Student: The surface in question runs along charged helices of the target and onto its C-terminal tail, where a tryptophan and a phenylalanine offer greasy footing. The target is a DUF3263 domain-containing protein from Brevibacterium, and the binder is a minibinder of 94 residues. Here are the two starting sequences.

Target: MIPGSMHVLSLHDRMILDLDKMSPSSRQRDDLCARIDLAPDRFETVLEGLANTDATYTYAPEVVRVIRHRRAEKFKFEKRHGRWKTKNGAPVTF
Starting binder: SDDYQALSVEFAPGYDVLLEAYPRGDRWIVRVGLYFDPSEVGRKSRPPGPQLVFVKIYRVKASEIDTAEGLKKFFRKIKKRLREVVAETEAALQ

Folding the sequences together gives this model.
């Protein structure tokens, strides 16, 4: 089973997807967030969660493809370069 | 942005956890993303490259994540869900 199973797109979900298709500025994102009562720092996370659903792929496949590519690139960058600060500068290992 | 931090941890063959964090008020926002890269285990995918198979946001106190001990404890809390997602993802590949 592929993660990101069945999900029905709300009106707010569609507004988020429609905006992202337009490559919005920060101001444009903040304006939409205010209209739909979404904290601006949650916009990207909501968008990423939507991109995991079949409903979003059906509604806006081009948005899903761009998001998946962006995520992959972000992950690869942070895997190579990511840093985590601790109080004493101690490295974090698992 | 200047306070953003990230840590990548190999969780299982082909699966990496990316922790990303930034401060918000008197808390930290921690995004947990689990990525699966089929090429790491000899599989092909379309599109190629790592795929985000799980994401969840946590709000935590700095003391939960600014020491190695705190971070290990945080990671222990989420391990069961991550294992479940790995199992679900593996089942979907059958």
């Amino acid at each position: 089973m592929i993660p990101g199973s069945m999900h029905v797109l709300s009106l707010h979900d569609r507004m988020i997807l429609d905006l992202d298709k337009m490559s919005p500025s920060s101001r444009q994102r903040d304006d939409l967030c205010a209209r739909i009562d979404l904290a601006p720092d949650r916009f990207e996370t909501v968008l990423e969660g939507l991109a995991n659903t079949d409903a979003t792929y059906t509604y806006a496949p081009e948005v899903v493809r761009v998001i998946r590519h962006r995520r992959a690139e972000k992950f690869k960058f942070e895997k190579r370069h990511g840093r985590w600060k601790t109080k004493n500068g101690a490295p974090v290992t698992f | 942005s200047d306070d953003y931090q990230a840590l990548s941890v190999e969780f299982a063959p082909g699966y990496d956890v990316l922790l990303e964090a930034y401060p918000r008020g008197d808390r930290w926002i921690v995004r947990v993303g689990l990525y699966f890269d089929p090429s790491e285990v000899g599989r092909k995918s379309r599109p190629p490259g790592p795929q985000l198979v799980f994401v969840k946001i946590y709000r935590v106190k700095a003391s939960e994540i600014d020491t190695a001990e705190g971070l290990k404890k945080f990671f222990r809390k989420i391990k069961k869900r991550l294992r479940e997602v790995v199992a679900e993802t593996e089942a979907a590949l059958q």

What holds them together at the outset?

Tutor: The binder's first two strands and its last helix gather around target Trp84 and Phe94, with Leu7, Leu19 and Leu71 supplying nonpolar side chains. Further along, binder Arg31 pairs with target Glu48, Arg24 with Asp41, and Asp16 with Lys79, while Tyr35 lies against Arg71 and Phe75. Keep in mind that the structures and the outcomes are all computed, and no experiment has checked any of them.

Student: The first step is Gln51Arg, on strand 4. Gln51 has no lasting contact with the target. What does arginine do there?

Tutor: It ranks better than the start, so Arg51 is carried forward in the running best. The new side chain lies along target Arg68. Two positive charges sit close together there, so charge attraction can't be the reason; the likelier gain is the contact made by arginine's long chain.

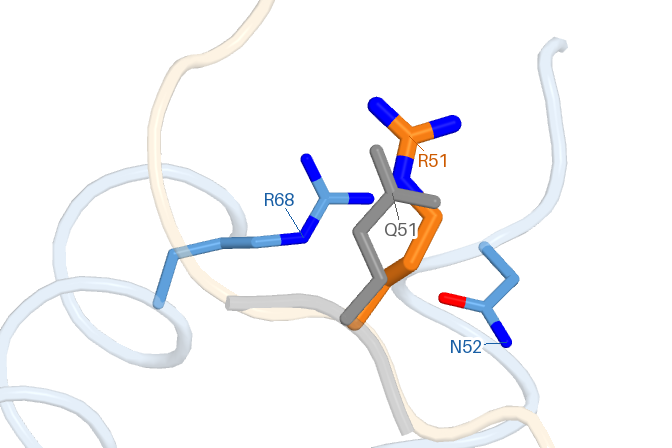
Close-up of Gln51Arg, with the old side chain gray, the new one orange and target residues Asn52 and Arg68 blue. In every panel, a dashed line is a polar contact in that particular model; a bond that most other predictions lack is treated as absent in the text.

Student: Next comes Gly49Val, in the loop just before that strand. Gly49 only grazes target Arg68. Does a larger side chain help?

Tutor: This change is predicted to weaken binding greatly, and the running best stays as it was. Val49 does rest against Arg68, but the backbone hydrogen bond from binder Pro47 to Arg68 disappears, as does Tyr35's hydrogen bond to Arg71. Probably the added bulk disturbs a loop that glycine suits.

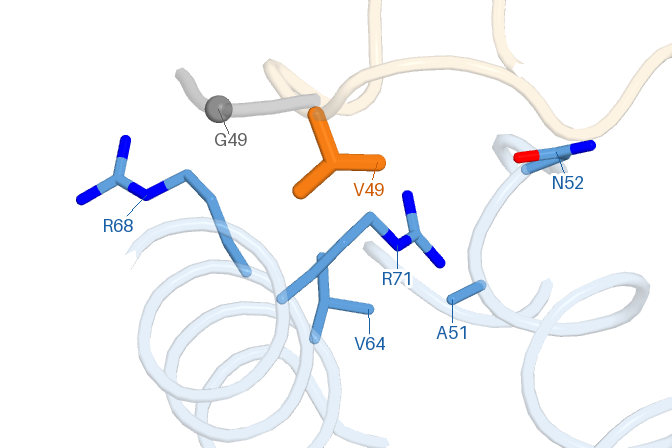
Close-up of Gly49Val, with target residues Ala51, Asn52, Val64, Arg68 and Arg71.

Student: Now Arg51Tyr, back on strand 4. The arginine being replaced lies along target Arg68. Could an aromatic ring take over?

Tutor: It ranks far worse and is not kept. Tyr51 leaves Arg68 and touches target Ile2 instead, while binder Tyr35 loses its hydrogen bond to Glu48. A rigid ring probably can't follow the path of the flexible arginine chain.

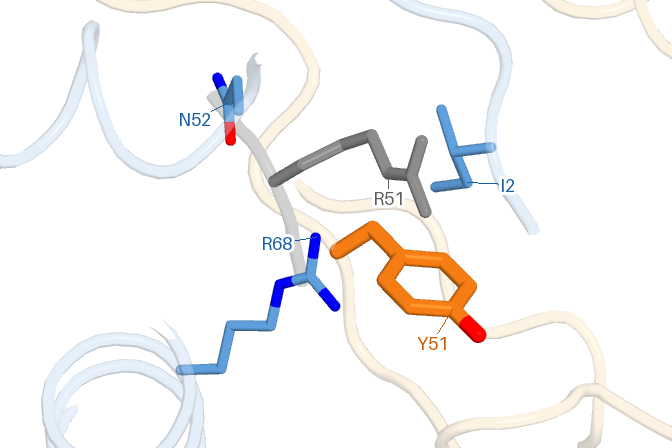
Close-up of Arg51Tyr, with target residues Ile2, Asn52 and Arg68.

Student: The following step is Glu84Lys, near the end of helix 2. Glu84 has no lasting contact with the target. Does reversing its charge matter?

Tutor: It is predicted to be advantageous, and Lys84 joins Arg51 in the running best. Lys84 doesn't touch the target either. Elsewhere, Phe11 and Leu19 now meet target Phe94 and Phe75 meets Trp84, though Ile65's backbone hydrogen bond to Trp84 is lost. How a distant charge would bring that about, the contacts don't say.

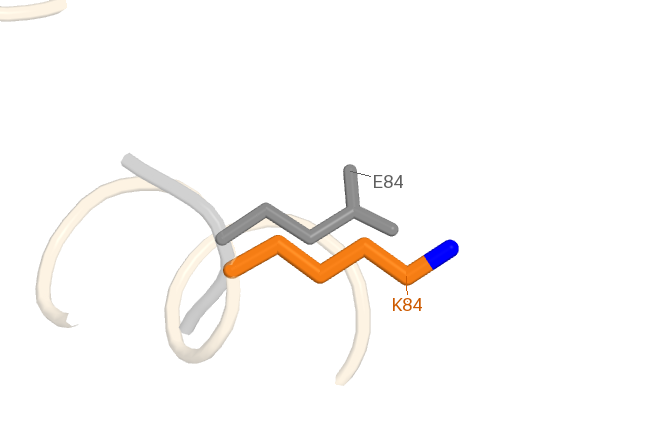
Close-up of Glu84Lys, with no target residue near enough to be drawn.

Student: Phe74Leu is next, also on helix 2. Phe74 makes no lasting contact with the target. Is the smaller side chain enough?

Tutor: It is predicted to be highly damaging, so Phe74 stays. Leu74 makes no target contact either, yet binder Phe11 and Val17 both come away from target Phe94. Leucine is smaller and lacks the ring, so it may support the binder's own structure less well; that is an inference, not something the contacts show.

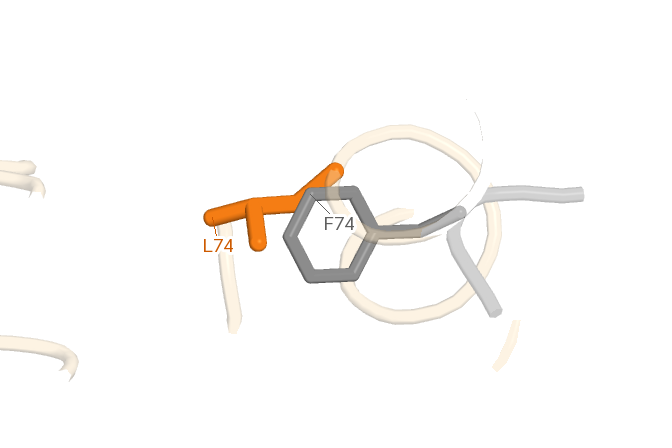
Close-up of Phe74Leu, with no target residue near enough to be drawn.

Student: Then Ser8Val, on strand 1. Ser8 sits against target Phe75 and Glu78. What follows from swapping a small polar side chain for a nonpolar one?

Tutor: The change is predicted to be tolerated: it ranks about level with the running best, which doesn't change. Val8 keeps both contacts and adds Lys79. Against that, Phe11 and Val17 lose their hold on Phe94, so gains and losses may roughly cancel.

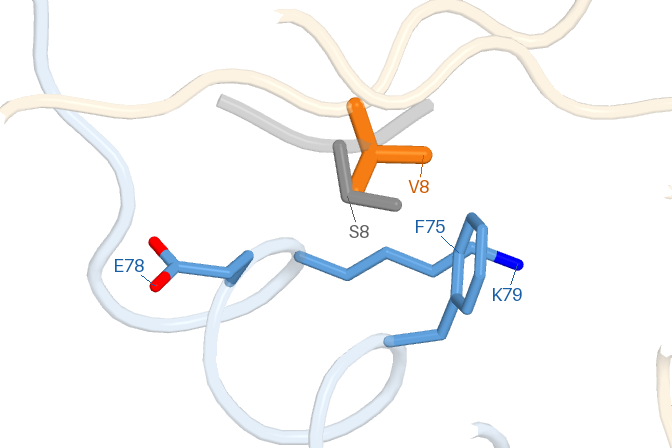
Close-up of Ser8Val, with target residues Phe75, Glu78 and Lys79.

Student: Arg27Lys comes next, on strand 3. Arg27 has no lasting contact with the target. Does it matter which positive residue is there?

Tutor: Apparently not. The two rank about equally, and the running best keeps Arg27. Lys27 also stays clear of the target, and the charge is unchanged, which fits the flat result.

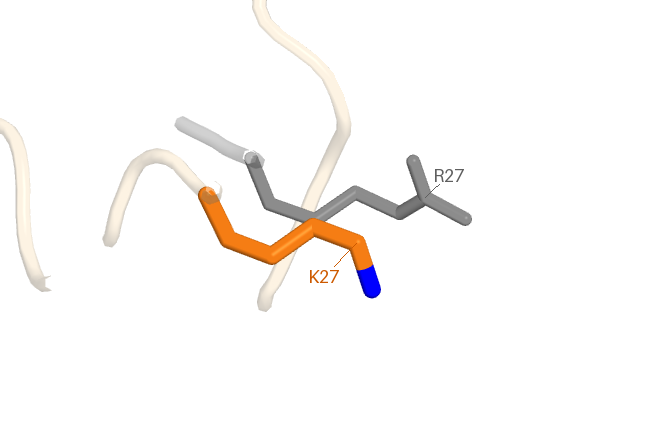
Close-up of Arg27Lys, with no target residue near enough to be drawn.

Student: What about Tyr22Lys, on strand 2? Tyr22 just brushes target Asp41, so this puts a positive charge near a negative one.

Tutor: No real difference is predicted, and Tyr22 remains in the running best. Lys22 forms no lasting contact, not even with Asp41. So the opposite charges bring no visible pairing, and little was at stake in the tyrosine's light touch.

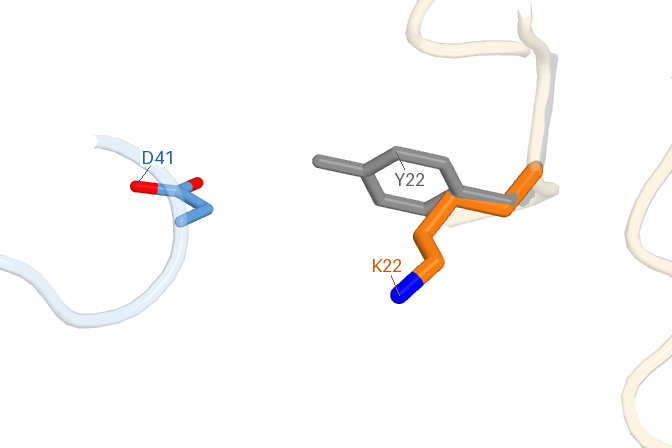
Close-up of Tyr22Lys, with target residue Asp41.

Student: The next step is Ile78Thr, on helix 2. Ile78 rests against target Phe94. Can a smaller, more polar side chain serve?

Tutor: It ranks far lower, and the running best keeps Ile78. Thr78 has no lasting contact with the target, and Phe11 leaves Phe94 too. Losing nonpolar surface beside an aromatic residue is the likely cost.

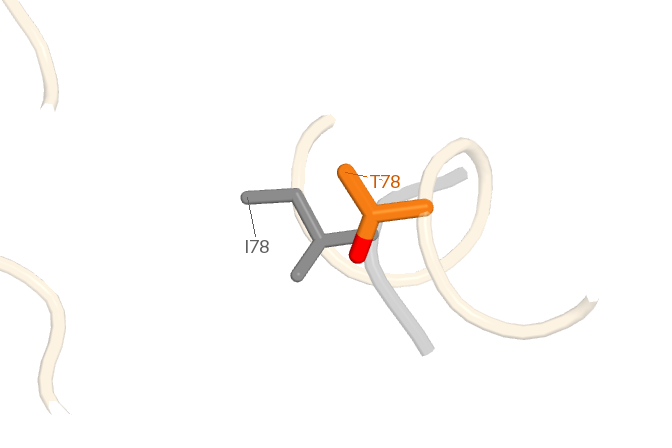
Close-up of Ile78Thr, the old binder laid onto the new pose, with no target residue near enough to be drawn.

Student: Now Ala6Ile, on strand 1. Ala6 touches target Glu78, and its backbone hydrogen-bonds with the backbone of Arg83. Would more nonpolar surface add anything?

Tutor: Binding is predicted to weaken greatly, so Ala6 stays. Ile6 gains contact with Lys74 and Phe77 while keeping Glu78, but the backbone pairing with Arg83 is gone, along with Asp16's salt bridge to Lys79. The larger side chain probably doesn't fit without pushing the strand off its partner.

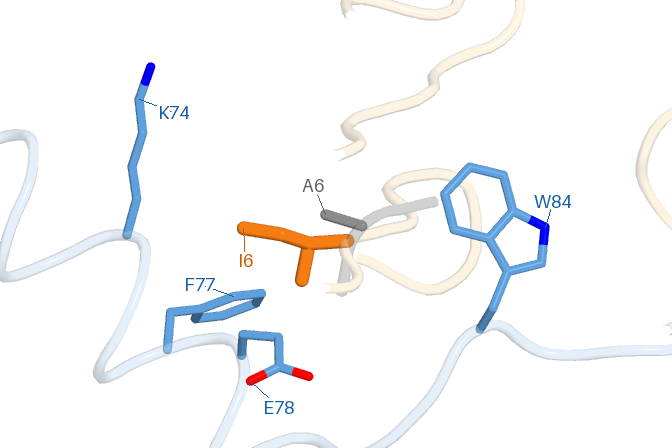
Close-up of Ala6Ile, with target residues Lys74, Phe77, Glu78 and Trp84.

Student: Leu18Thr follows, on strand 2. Leu18 lies against target Lys74. Is a polar replacement acceptable beside a charged residue?

Tutor: No, it is predicted to be severely damaging, and the running best is unchanged. Thr18 touches Phe75 instead of Lys74. Nearby, Ala6 loses both its contact with Glu78 and its backbone pairing with Arg83. Threonine offers less nonpolar surface than leucine, which may be why the strands settle less well.

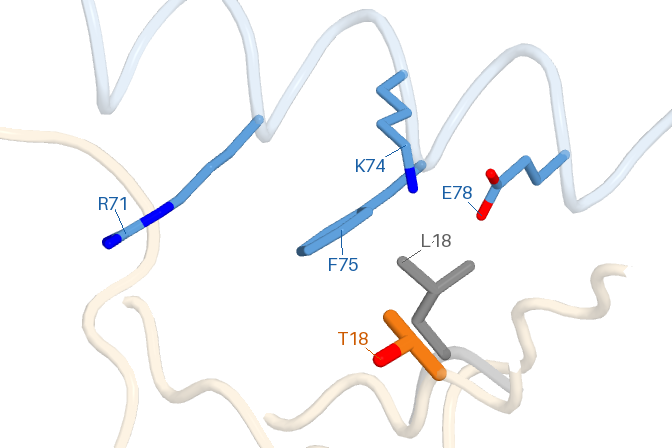
Close-up of Leu18Thr, with target residues Arg71, Lys74, Phe75 and Glu78.

Student: Position 51 comes up again with Arg51His. As before, the arginine runs along target Arg68. Does histidine manage the same?

Tutor: It ranks far worse, and Arg51 is retained. His51 finds no lasting contact with the target, and the whole binder sits differently, with Ser8 and Phe11 losing earlier contacts. As with tyrosine, a short, ringed side chain seems a poor stand-in for a long flexible one.

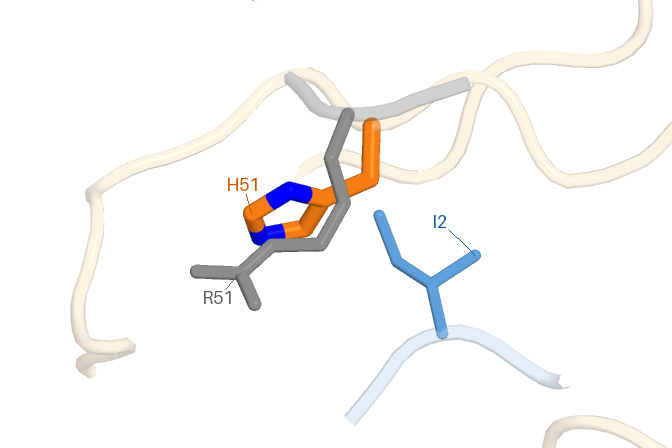
Close-up of Arg51His, the old binder laid onto the new pose, with target residue Ile2.

Student: Glu10Asp is next, on strand 1. Glu10 only skims target Lys79. The charge stays and the side chain gets shorter, so what happens?

Tutor: It is predicted to weaken binding by a wide margin, and Glu10 stays. Asp10 skims Lys79 just as lightly. Ser8 loses Phe75 and Glu78, and Phe11 loses Phe94, but nothing at position 10 itself explains so large a drop.

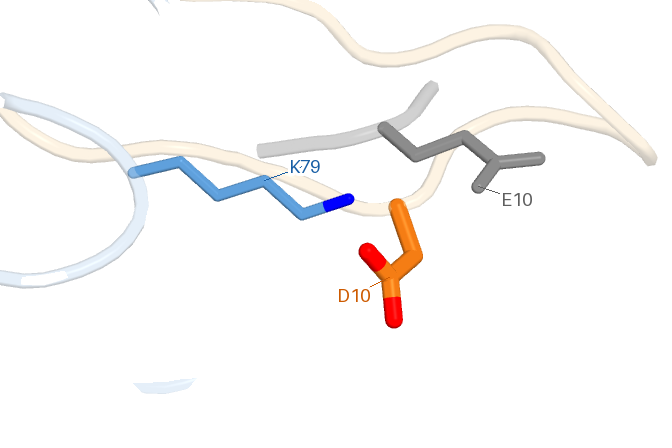
Close-up of Glu10Asp, with target residue Lys79.

Student: Then Leu7Asp, also on strand 1. Leu7 sits among target Gly82, Trp84 and Phe94. How does a negative charge do there?

Tutor: Very badly: it ranks far below the running best, which keeps Leu7. Asp7 still touches Trp84 and hydrogen-bonds to it, but contact with Gly82 and Phe94 is lost, and so is Ala6's backbone pairing with Arg83. A charged side chain is likely a poor match for such a nonpolar spot, and one hydrogen bond doesn't make up for it.

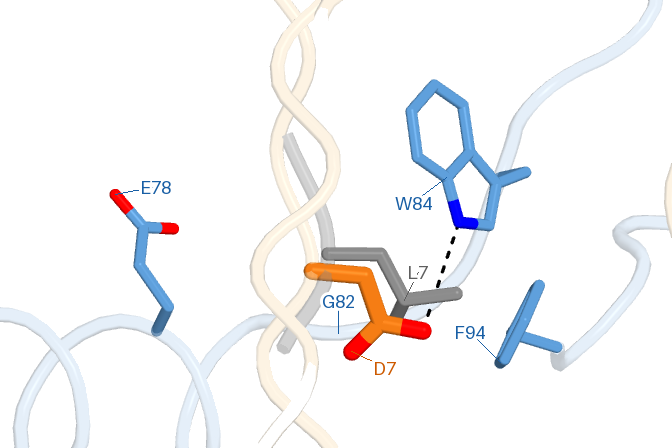
Close-up of Leu7Asp, with target residues Glu78, Gly82, Trp84 and Phe94.

Student: Arg31Leu comes next, on strand 3. Arg31 forms a salt bridge with target Glu48 and a hydrogen bond to Thr45, though it also sits near the like-charged Arg71. Does removing the charge cost anything?

Tutor: A great deal. The change is predicted to be strongly damaging, and Arg31 stays. Leu31 makes only slight contact with Glu48 and Arg71, and the binder takes up a different position. Leucine can't replace the salt bridge or the hydrogen bond, which probably outweigh any relief from Arg71.

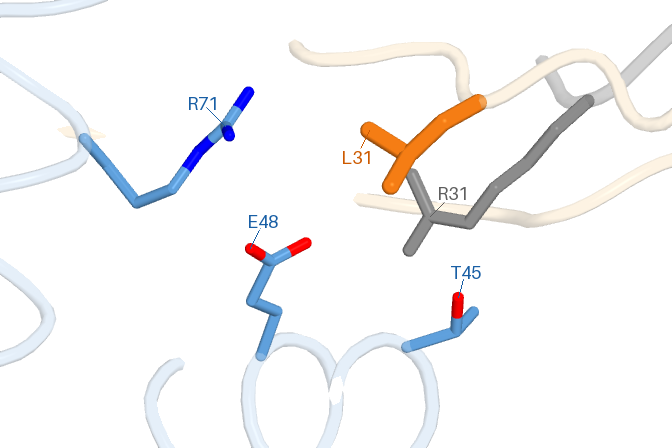
Close-up of Arg31Leu, with target residues Thr45, Glu48 and Arg71.

Student: Position 51 returns with Arg51Met. Methionine is long and flexible but uncharged, and Arg51 lies along target Arg68. Which property counts?

Tutor: Methionine ranks about the same as arginine, so the running best doesn't change. Met51 keeps Arg68 and adds Asn52. That suggests length and flexibility matter more here than positive charge, in keeping with the poor showing of tyrosine and histidine.

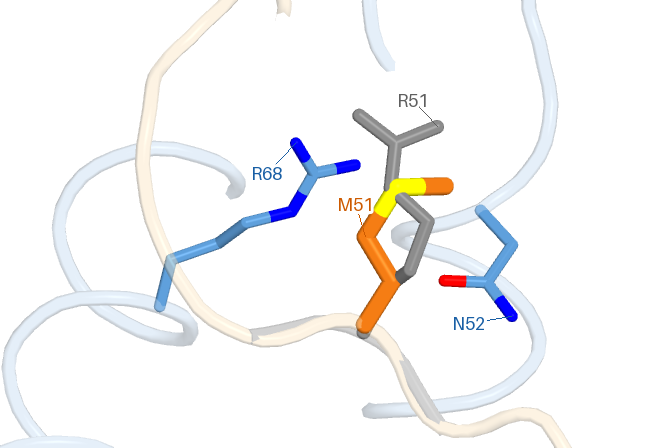
Close-up of Arg51Met, with target residues Asn52 and Arg68.

Student: The next step is Pro48Glu, in the loop before strand 4. Pro48 lightly touches target Arg68. Would a negative charge pair with it?

Tutor: It is predicted to be tolerated, with no clear gain, and Pro48 stays in the running best. Glu48 of the binder touches Arg68 as lightly as proline did, and no salt bridge appears. Without that pairing, a flat result is unsurprising.

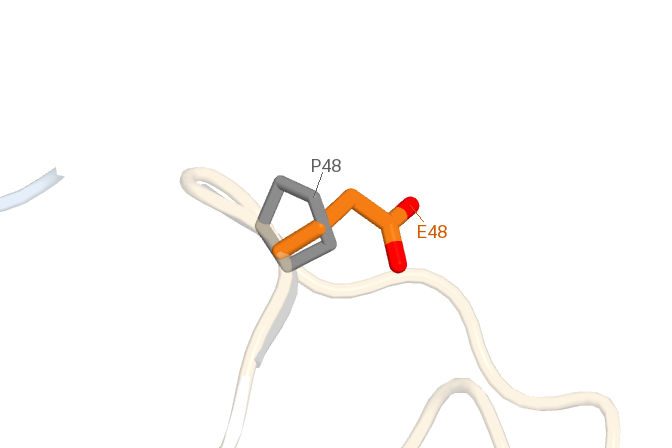
Close-up of Pro48Glu, with no target residue near enough to be drawn.

Student: Now Tyr35Arg, on strand 3. Tyr35 hydrogen-bonds to target Glu48 and Arg71 and rests against both, as well as Phe75. Can arginine cover the same ground?

Tutor: It ranks far lower, and Tyr35 is kept. The model can't place this variant reliably, so no new contacts can be described. One plausible reason is that arginine gives up the aromatic ring and brings a positive charge towards Arg71.

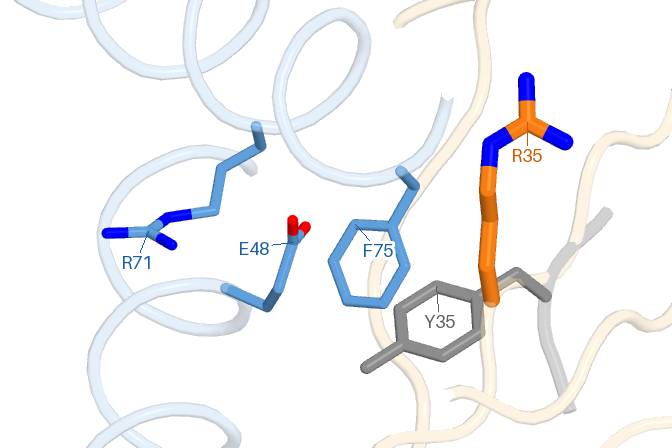
Close-up of Tyr35Arg, with target residues Glu48, Arg71 and Phe75.

Student: Next is Leu52Tyr, on strand 4. Leu52 sits against target Glu48, and its backbone hydrogen-bonds to Asn52. Is there room for tyrosine?

Tutor: Binding is predicted to be much weaker, so Leu52 stays. The backbone bond survives, but Tyr52 turns up against Arg71 rather than Glu48. Arg31 loses its hydrogen bond to Thr45, and Tyr35 loses Glu48. The bulkier ring probably crowds those neighbors.

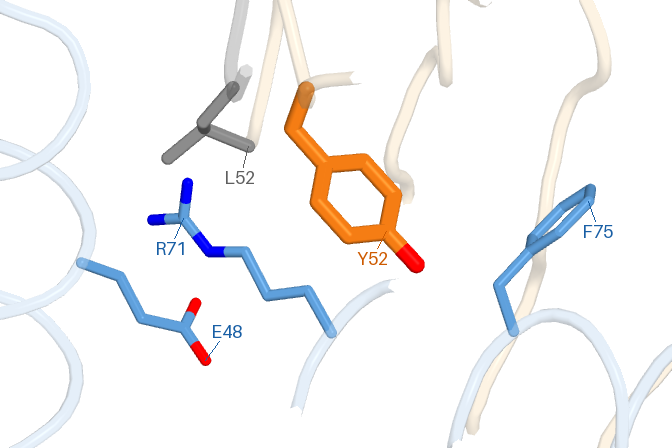
Close-up of Leu52Tyr, with target residues Glu48, Arg71 and Phe75.

Student: That was the last step. Which design comes out on top?

Tutor: The one carrying Gln51Arg and Glu84Lys together. It ranks far higher than the start.

Best design: SDDYQALSVEFAPGYDVLLEAYPRGDRWIVRVGLYFDPSEVGRKSRPPGPRLVFVKIYRVKASEIDTAEGLKKFFRKIKKRLRKVVAETEAALQ

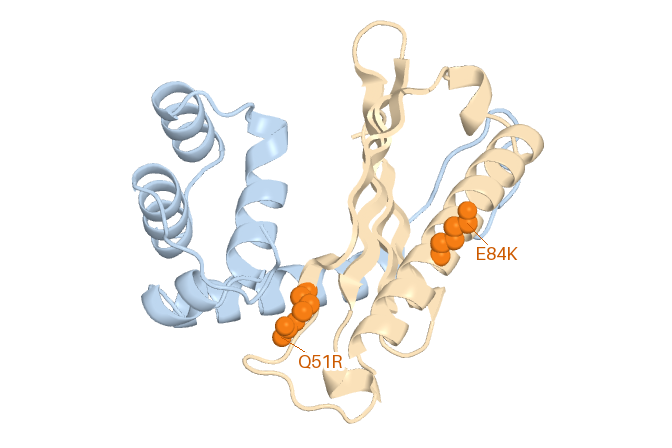
The whole complex, target pale blue and binder pale orange, with the side chains that differ from the start, at positions 51 and 84, as orange spheres.

Student: So what does this target want from a binder?

Tutor: The predictions favor nonpolar side chains around target Trp84 and Phe94. Leu7 and Ile78 both belong there; an acid at 7 or a threonine at 78 is best avoided. Leu18, near Lys74, should also stay nonpolar, judging by threonine's failure. Ala6 should stay small, since isoleucine costs the strand its backbone pairing with Arg83.

Around target Glu48 and Arg71, they favor Arg31 for its charge and hydrogen bonding, Tyr35 for its ring and hydrogen bonds, and Leu52 rather than a bulkier tyrosine. Next to Arg68, position 51 suits a long, flexible side chain, arginine or methionine, and not a ringed one. Gly49 shouldn't take on valine's bulk.

Student: And the places where the contacts say little?

Tutor: Glu10 and Phe74 look worth keeping, though their direct contacts don't show why, and Lys84 helps for reasons that stay unclear. Positions 8, 22, 27 and 48 accept the single changes tried, which doesn't mean they'd accept any residue. The salt bridges from Asp16 to Lys79 and from Arg24 to Asp41 look sensible to preserve, but neither binder residue was itself changed, so their worth remains an assumption.